Side-chain changes in a minibinder against a Streptomyces HEAT repeat protein

The target was a HEAT repeat-containing protein from Streptomyces, possibly a single domain of it: MLLARISAAGTPGDPAALREALHWFGKLRRGPLAQLTHLATHPDPGVREELAWAVSRWSTPGVAELLDGLADDPHPDVREAVATVRTLSQNG

The starting binder had 85 residues: PPPGSPAGRAEARKRKAKGIIAQIVAVIKKGKEEGLVSPDPLESFLEMLRDHQRNVRGNNVDFRSIRKSLASVRKKVADARAAAA

In silico complex, binder last:
Amino acid sequence: MLLARISAAGTPGDPAALREALHWFGKLRRGPLAQLTHLATHPDPGVREELAWAVSRWSTPGVAELLDGLADDPHPDVREAVATVRTLSQNG
Amino acid sequence: PPPGSPAGRAEARKRKAKGIIAQIVAVIKKGKEEGLVSPDPLESFLEMLRDHQRNVRGNNVDFRSIRKSLASVRKKVADARAAAA
Repeated sequence: MLLARISAAGTPGDPAALREALHWFGKLRRGPLAQLTHLATHPDPGVREELAWAVSRWSTPGVAELLDGLADDPHPDVREAVATVRTLSQNG
Repeated sequence: PPPGSPAGRAEARKRKAKGIIAQIVAVIKKGKEEGLVSPDPLESFLEMLRDHQRNVRGNNVDFRSIRKSLASVRKKVADARAAAA
């Protein structure tokens, strides 16, 4: 259920519900990154912010590239979330 | 928006809360660089920060909770520093 809602290709849907699904997904240590990357261009900056937090503790290949894109996000709250997760949860 | 307006007050609260959250991040960062923050405490700090950011984004700013988190993080890092001495 949650994965199917997240995987819907660019569907505008209910951003609040999507943000909550990403919040719960972020409690996992690993997830289906390929099915989430389209959310980096979601129109709601809250969704993009939750995406950064959701993948922040995953060891899945491709997370660094996803965060690179979000680091240049036009919304300052998204950029702030990326900076925080890179400072605290990334080795580097 | 005008400083006395509801929108202006909400923006001022959000800005102040972000400043305190930034202080929490700085304390954790310093502690992590000094080797004082183990993986399990770091996970707890990240979850707490995520919750504060969600609340601030939704204009549900709770300064008592955010300040309590700052004090707690400061104490945990200070205790870890003392134990490592």

The site was mostly helical. On the target, Trp53 lay between a largely uncharged patch (Thr84, Val85, Thr87, Leu88) and a polar region containing His23 and the acidic Glu20, Glu49, Glu50 and Asp77. The target's Arg19, Lys27 and Arg57 added positive charges. The binder met this surface with two helices.

None of these binders was made or tested, so every structure and binding effect is a prediction. Each mutant was built on the running best, initially the starting design, and compared with it.

Were the binder to take glutamate in place of both Lys18 and Arg50, the predicted result would be weaker binding. Lys18, on the first helix, lost its salt bridges to the target's Asp77 and Glu80. Position 50, on the second, had paired with the target's Glu50 and now faced it with a like charge. Both reversals probably suited this acidic surface poorly.

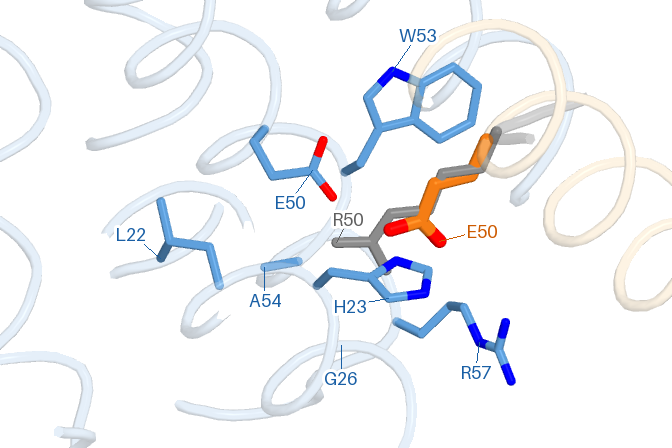
Glutamate (orange) in place of Arg50 (gray), with target residues in blue, including His23, Glu50 and Trp53. The close-ups each come from a single predicted structure, whose polar contacts are dashed; the text goes by what most predictions agree on, which may be fewer bonds.

Leucine in place of Arg50 and threonine in place of Arg57 were predicted to render the binder far less potent. The two arginines had supplied salt bridges to the target's Glu49 and Glu50. The mutant could not be placed reliably, so its new contacts were unknown.

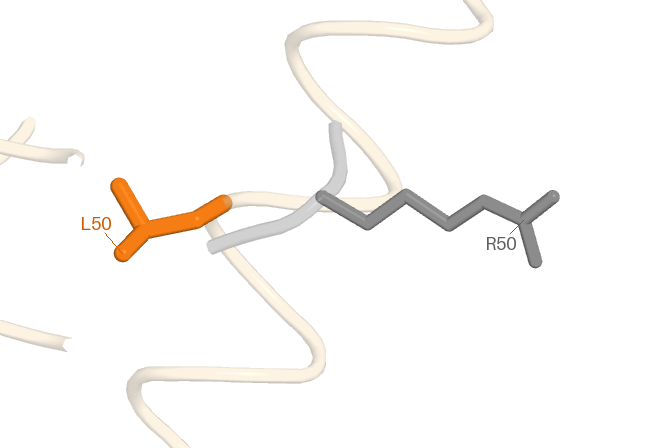
Leucine in place of Arg50, with the old binder overlaid on the new pose.

The next mutant carried glutamate in place of Lys32 and histidine in place of Leu46; computed affinity fell far below the running best. Both original residues had rested against the target's Leu88, and Lys32 had hydrogen-bonded to its backbone. No dependable pose emerged, though added polarity at position 46 may have suited that patch badly.

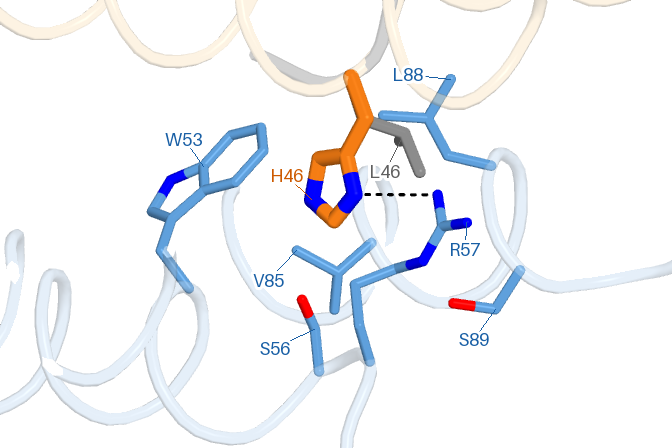
Histidine in place of Leu46, near the target's Trp53, Arg57 and Leu88.

With tyrosine in place of Glu43 and asparagine in place of Arg54, modelled binding weakened. Position 43 exchanged salt bridges to the target's Arg29 and Arg57 for a glancing contact with its Leu88. Asn54 hydrogen-bonded to the target's Glu50, where arginine had paired with both that residue and Glu20. The cost could not be assigned to either change.

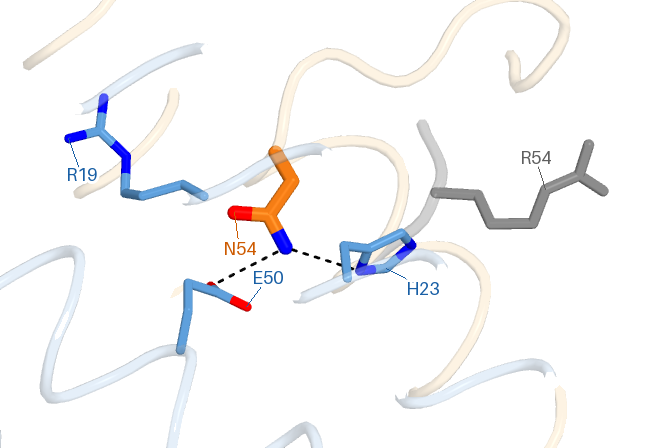
Asparagine in place of Arg54, near the target's Arg19, His23 and Glu50, with the old binder overlaid on the new pose.

Were isoleucine to stand in place of Leu42 and phenylalanine in place of Leu49, a large loss of binding would be expected. Both leucines had only grazed the target's Leu88, with Leu49 also brushing its Trp53 and Thr84. Such light contacts did not explain the loss, and the mutant's placement was uncertain.

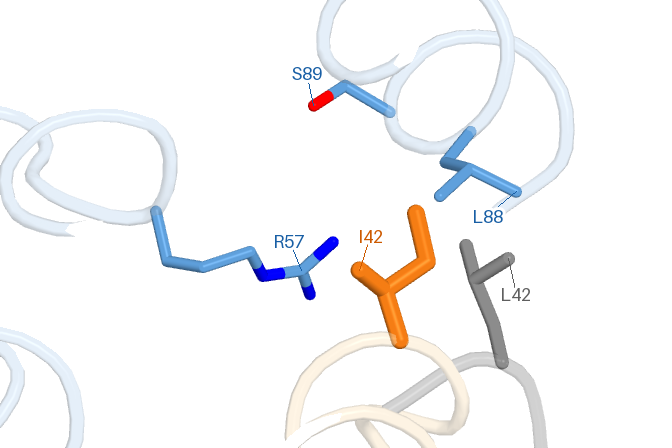
Isoleucine in place of Leu42, near the target's Arg57, Leu88 and Ser89.

Tryptophan in place of Val25 rendered the binder far less potent in the prediction. Valine had sat against the target's Leu88. This lone change left no trustworthy pose, suggesting that the indole ring was too bulky for the space between the first helix and the target.

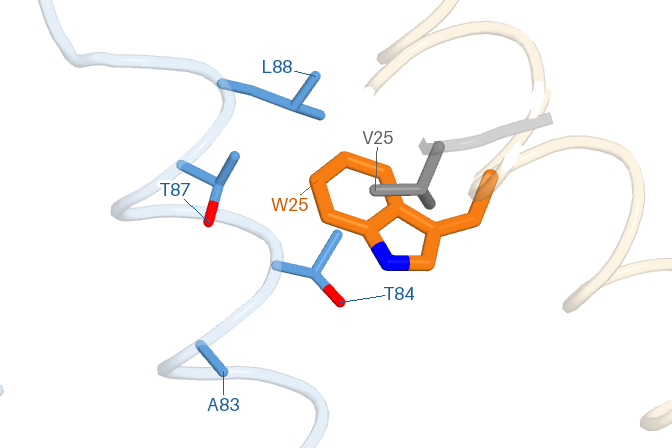
Tryptophan in place of Val25, near the target's Thr84, Thr87 and Leu88.

Another mutant had isoleucine in place of Val37; predicted affinity roughly matched the running best. This loop position made no lasting target contact with either side chain, so the extra carbon presumably had nothing to engage.

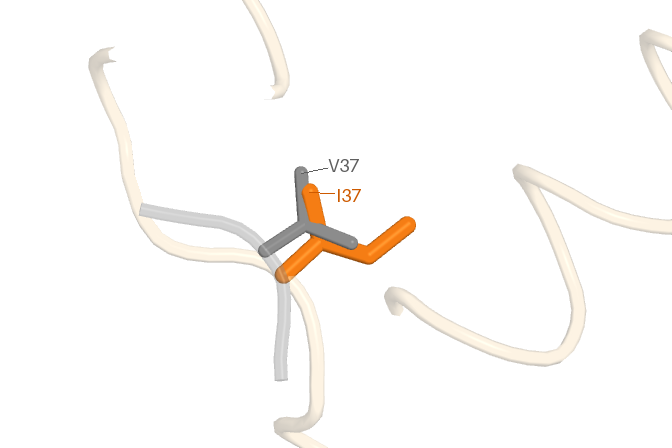
Isoleucine in place of the binder's Val37.

With tyrosine in place of Leu42 and methionine in place of Arg50, computed binding held about steady. Position 42 still only skimmed the target's Leu88. Met50 gave up arginine's backbone hydrogen bonds and salt bridge but lay against the target's Gly26 and Trp53. A long, flexible, uncharged chain could apparently serve here, at least alongside Tyr42.

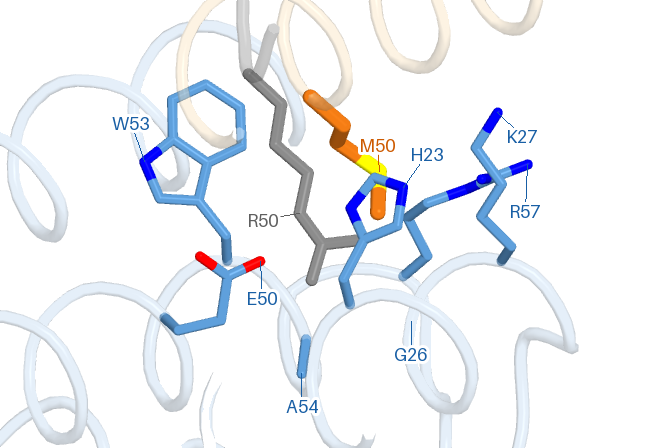
Methionine in place of Arg50, near the target's His23, Gly26 and Trp53.

Were the binder to take glycine in place of Lys29 and valine in place of Arg54, little change in binding would be expected. Position 29 lost its packing against the target's Thr87, and Val54 hardly reached the target's Glu50, leaving both of arginine's salt bridges broken. Neither original side chain seemed essential.

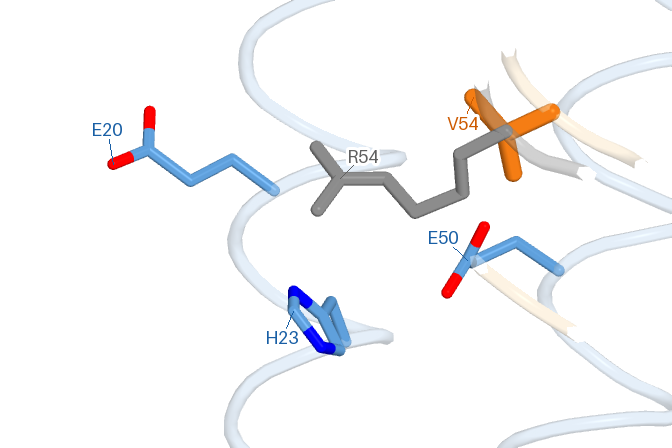
Valine in place of Arg54, near the target's Glu20, His23 and Glu50.

Asparagine in place of Lys18 and methionine in place of Leu46 left the binder about equally potent, as modelled. Asn18 touched the target's Glu80 without lysine's salt bridges. Met46 kept contact with the target's Leu88 and traded its Arg57 and Ser89 for Trp53. The changes may have been neutral or may have cancelled, and the starting design remained the running best.

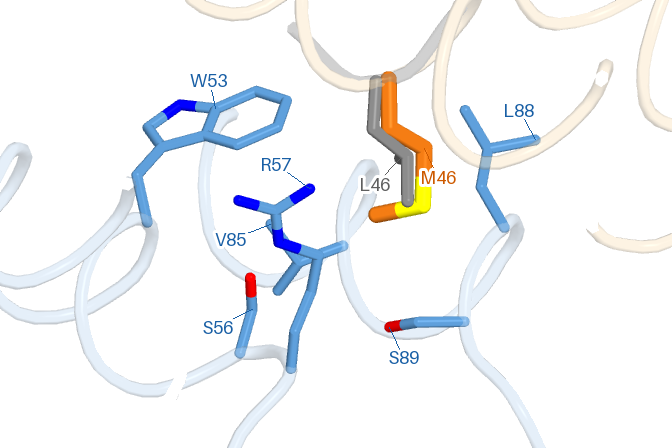
Methionine in place of Leu46, near the target's Trp53, Val85 and Leu88.

The next mutant carried alanine in place of Glu43 and asparagine in place of Arg57; predicted affinity increased. Ala43 gave up the salt bridges to the target's Arg29 and Arg57. The binder's Arg57 had paired with the target's Glu49 and Glu50 but also lain near its positive Arg19, whereas Asn57 simply hydrogen-bonded to that Glu49. On the first helix, Lys18 now paired with the target's Glu49, and Arg15 with the target's Asp77. Reduced repulsion and these new pairings may have outweighed the losses. Both changes were carried forward.

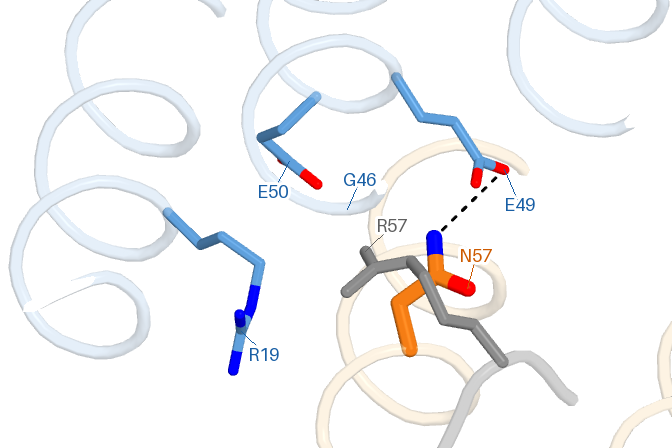
Asparagine in place of the binder's Arg57, near the target's Arg19, Glu49 and Glu50.

With phenylalanine in place of Leu42 and histidine in place of Glu47, modelled binding weakened sharply. Position 42 moved from the target's Leu88 to its Arg57, and position 47 lost a salt bridge to the target's Lys27. The binder's Asp51 and Arg15 lost their bridges too. Since tyrosine had been tolerated at position 42 earlier, ring size alone seemed an insufficient explanation.

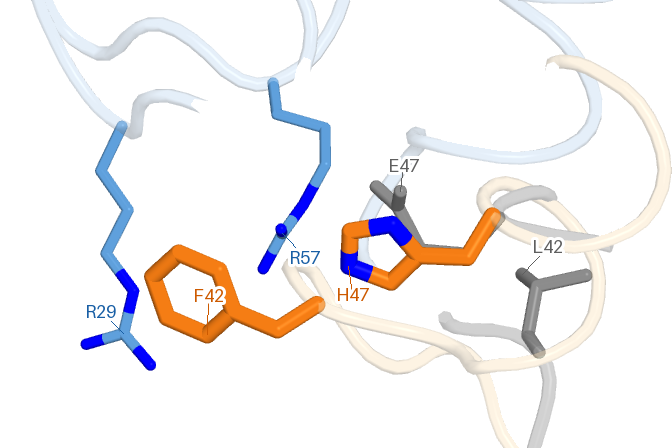
Phenylalanine in place of Leu42 and histidine in place of Glu47, near the target's Arg29 and Arg57, with the old binder overlaid on the new pose.

Were glutamate restored in place of Ala43, with tyrosine in place of Arg54, the predicted result would be a large loss of binding. Ala43 had lightly touched the target's Arg57, and Arg54 had leaned on the target's His23. No reliable pose was found. Glutamate had been accommodated in the starting design, which cast suspicion on the bulky tyrosine without isolating it.

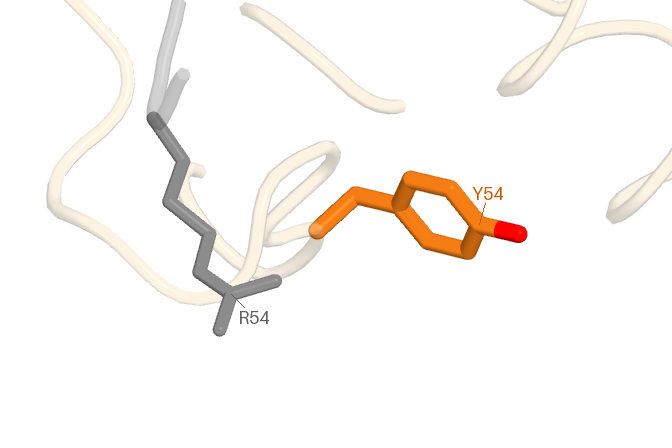
Tyrosine in place of Arg54, with the old binder overlaid on the new pose.

Glutamate in place of Lys18 and lysine in place of Arg50 were expected to render the binder far less potent. Lys18 had paired with the target's Glu49, while Arg50 had hydrogen-bonded to the backbone of the target's His23 and lain along its Trp53. The new contacts were uncertain, but both mutants bearing Glu18 had fared poorly, consistent with repulsion from the target's acids. Both had also altered position 50, however.

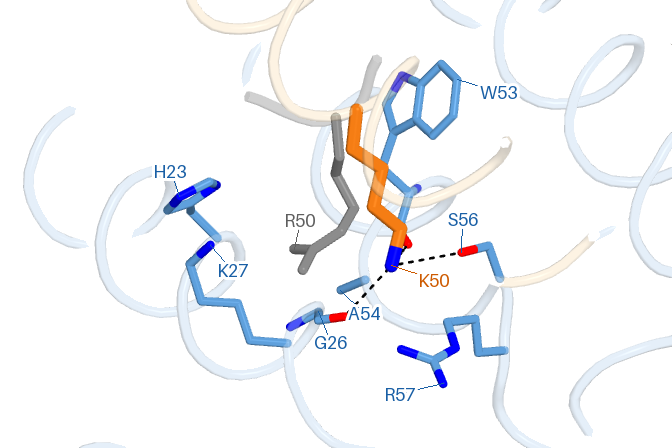
Lysine in place of Arg50, near the target's His23, Lys27 and Trp53.

Another mutant had tyrosine in place of Lys32 and glutamate in place of Leu46; computed affinity decreased. The pose shifted, and position 32 exchanged hydrogen bonds to the target's backbone at Thr87 and Gln90 for packing against its Leu88 and Asn91. Glu46 formed a salt bridge with the target's Arg57 but left its Leu88. The new charge pair may not have repaid the lost hydrophobic contact and hydrogen bonds.

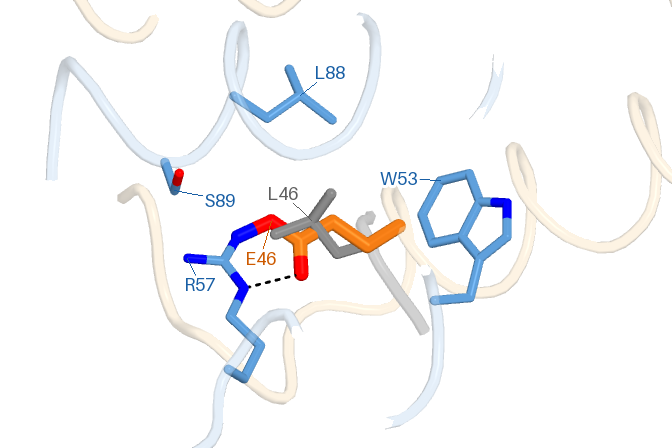
Glutamate in place of Leu46, near the target's Trp53, Arg57 and Leu88.

With isoleucine in place of Leu46 and leucine in place of Asp51, predicted binding stayed about level. Ile46 retained the target's Leu88 and also reached its Arg57. Leu51 lost a hydrogen bond to the target's His23 and a salt bridge to its Lys27, which were apparently dispensable or compensated. Neither change was kept.

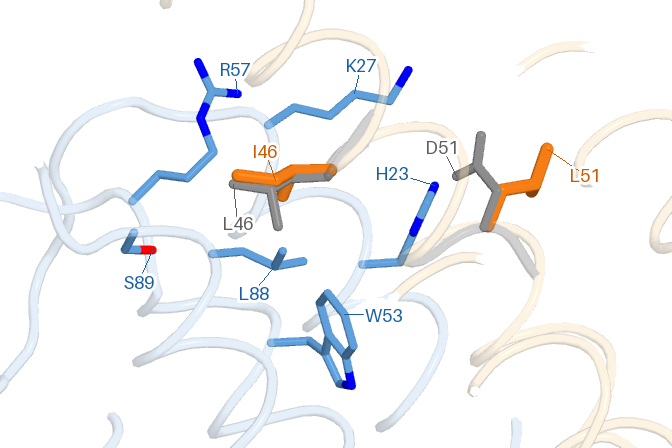
Isoleucine in place of Leu46 and leucine in place of Asp51, with the target's His23, Lys27, Arg57 and Leu88.

Were the binder to take isoleucine in place of Val25 and methionine in place of Leu46, the computed result would be improved binding. In a shifted pose, Ile25 reached the target's Leu88 as well as its Thr84. Where Leu46 had met only the target's Leu88, Met46 also spread across its Trp53, Arg57, Val85 and Ser89. Fuller packing probably helped, although the two contributions could not be separated. Both changes entered the running best.

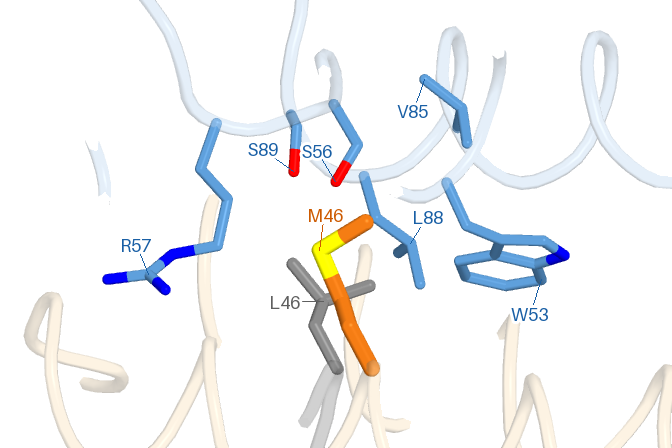
Methionine in place of Leu46, among the target's Trp53, Arg57, Val85, Leu88 and Ser89.

Histidine in place of Arg54 was predicted to render the binder more potent. In the running best, Arg54 had sat near the target's Arg19 with no salt bridge to offset the like charge. The pose shifted again, and His54 nestled against the target's Arg19 and His23 while hydrogen-bonding to its Glu20 and Glu50. A compact, mostly neutral ring plausibly suited these mixed charges better. This single change was kept.

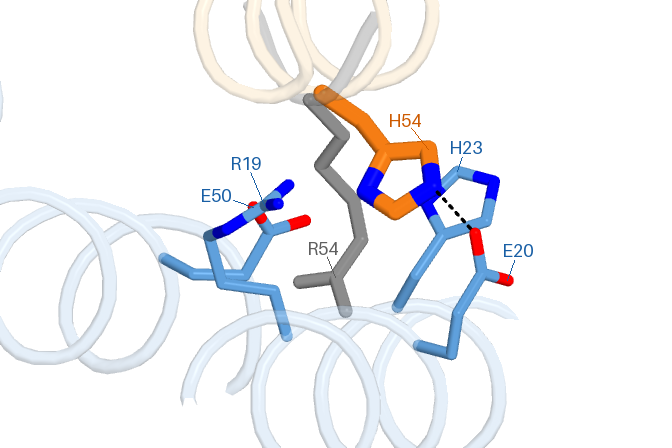
Histidine in place of Arg54, among the target's Arg19, Glu20, His23 and Glu50, with the old binder overlaid on the new pose.

That mutant was the best overall, predicted to bind far better than the start. It combined Ile25, Ala43, Met46, His54 and Asn57 in a confidently modelled interface: PPPGSPAGRAEARKRKAKGIIAQIIAVIKKGKEEGLVSPDPLASFMEMLRDHQHNVNGNNVDFRSIRKSLASVRKKVADARAAAA

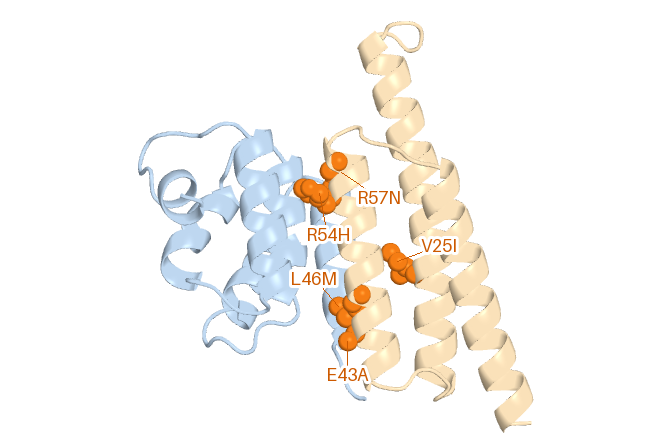
The final complex, with the target pale blue, the binder pale orange and side chains that differ from the start as orange spheres.

The predictions favored a binder that covered the target's Thr84, Val85, Leu88 and Trp53 with medium-sized hydrophobic side chains: isoleucine at 25, methionine at 46 and leucine at 42 and 49. They favored positive residues at 15 and 18, facing the target's Asp77 and Glu49, and the best design retained Lys32 and the long Arg50 for packing and backbone hydrogen bonds. Where the target's Arg19 lay among acids, compact hydrogen-bonding residues were preferred, histidine at 54 and, together with Ala43, asparagine at 57.

The clearest thing to avoid was tryptophan at 25. Paired changes also argued, less directly, against glutamate at 18, polar or charged residues at 46, tyrosine at 54 and giving up Lys32 or Glu47. Several salt bridges could be lost without a net predicted cost, so close packing and the absence of nearby like charges seemed better guides than charge pairing alone.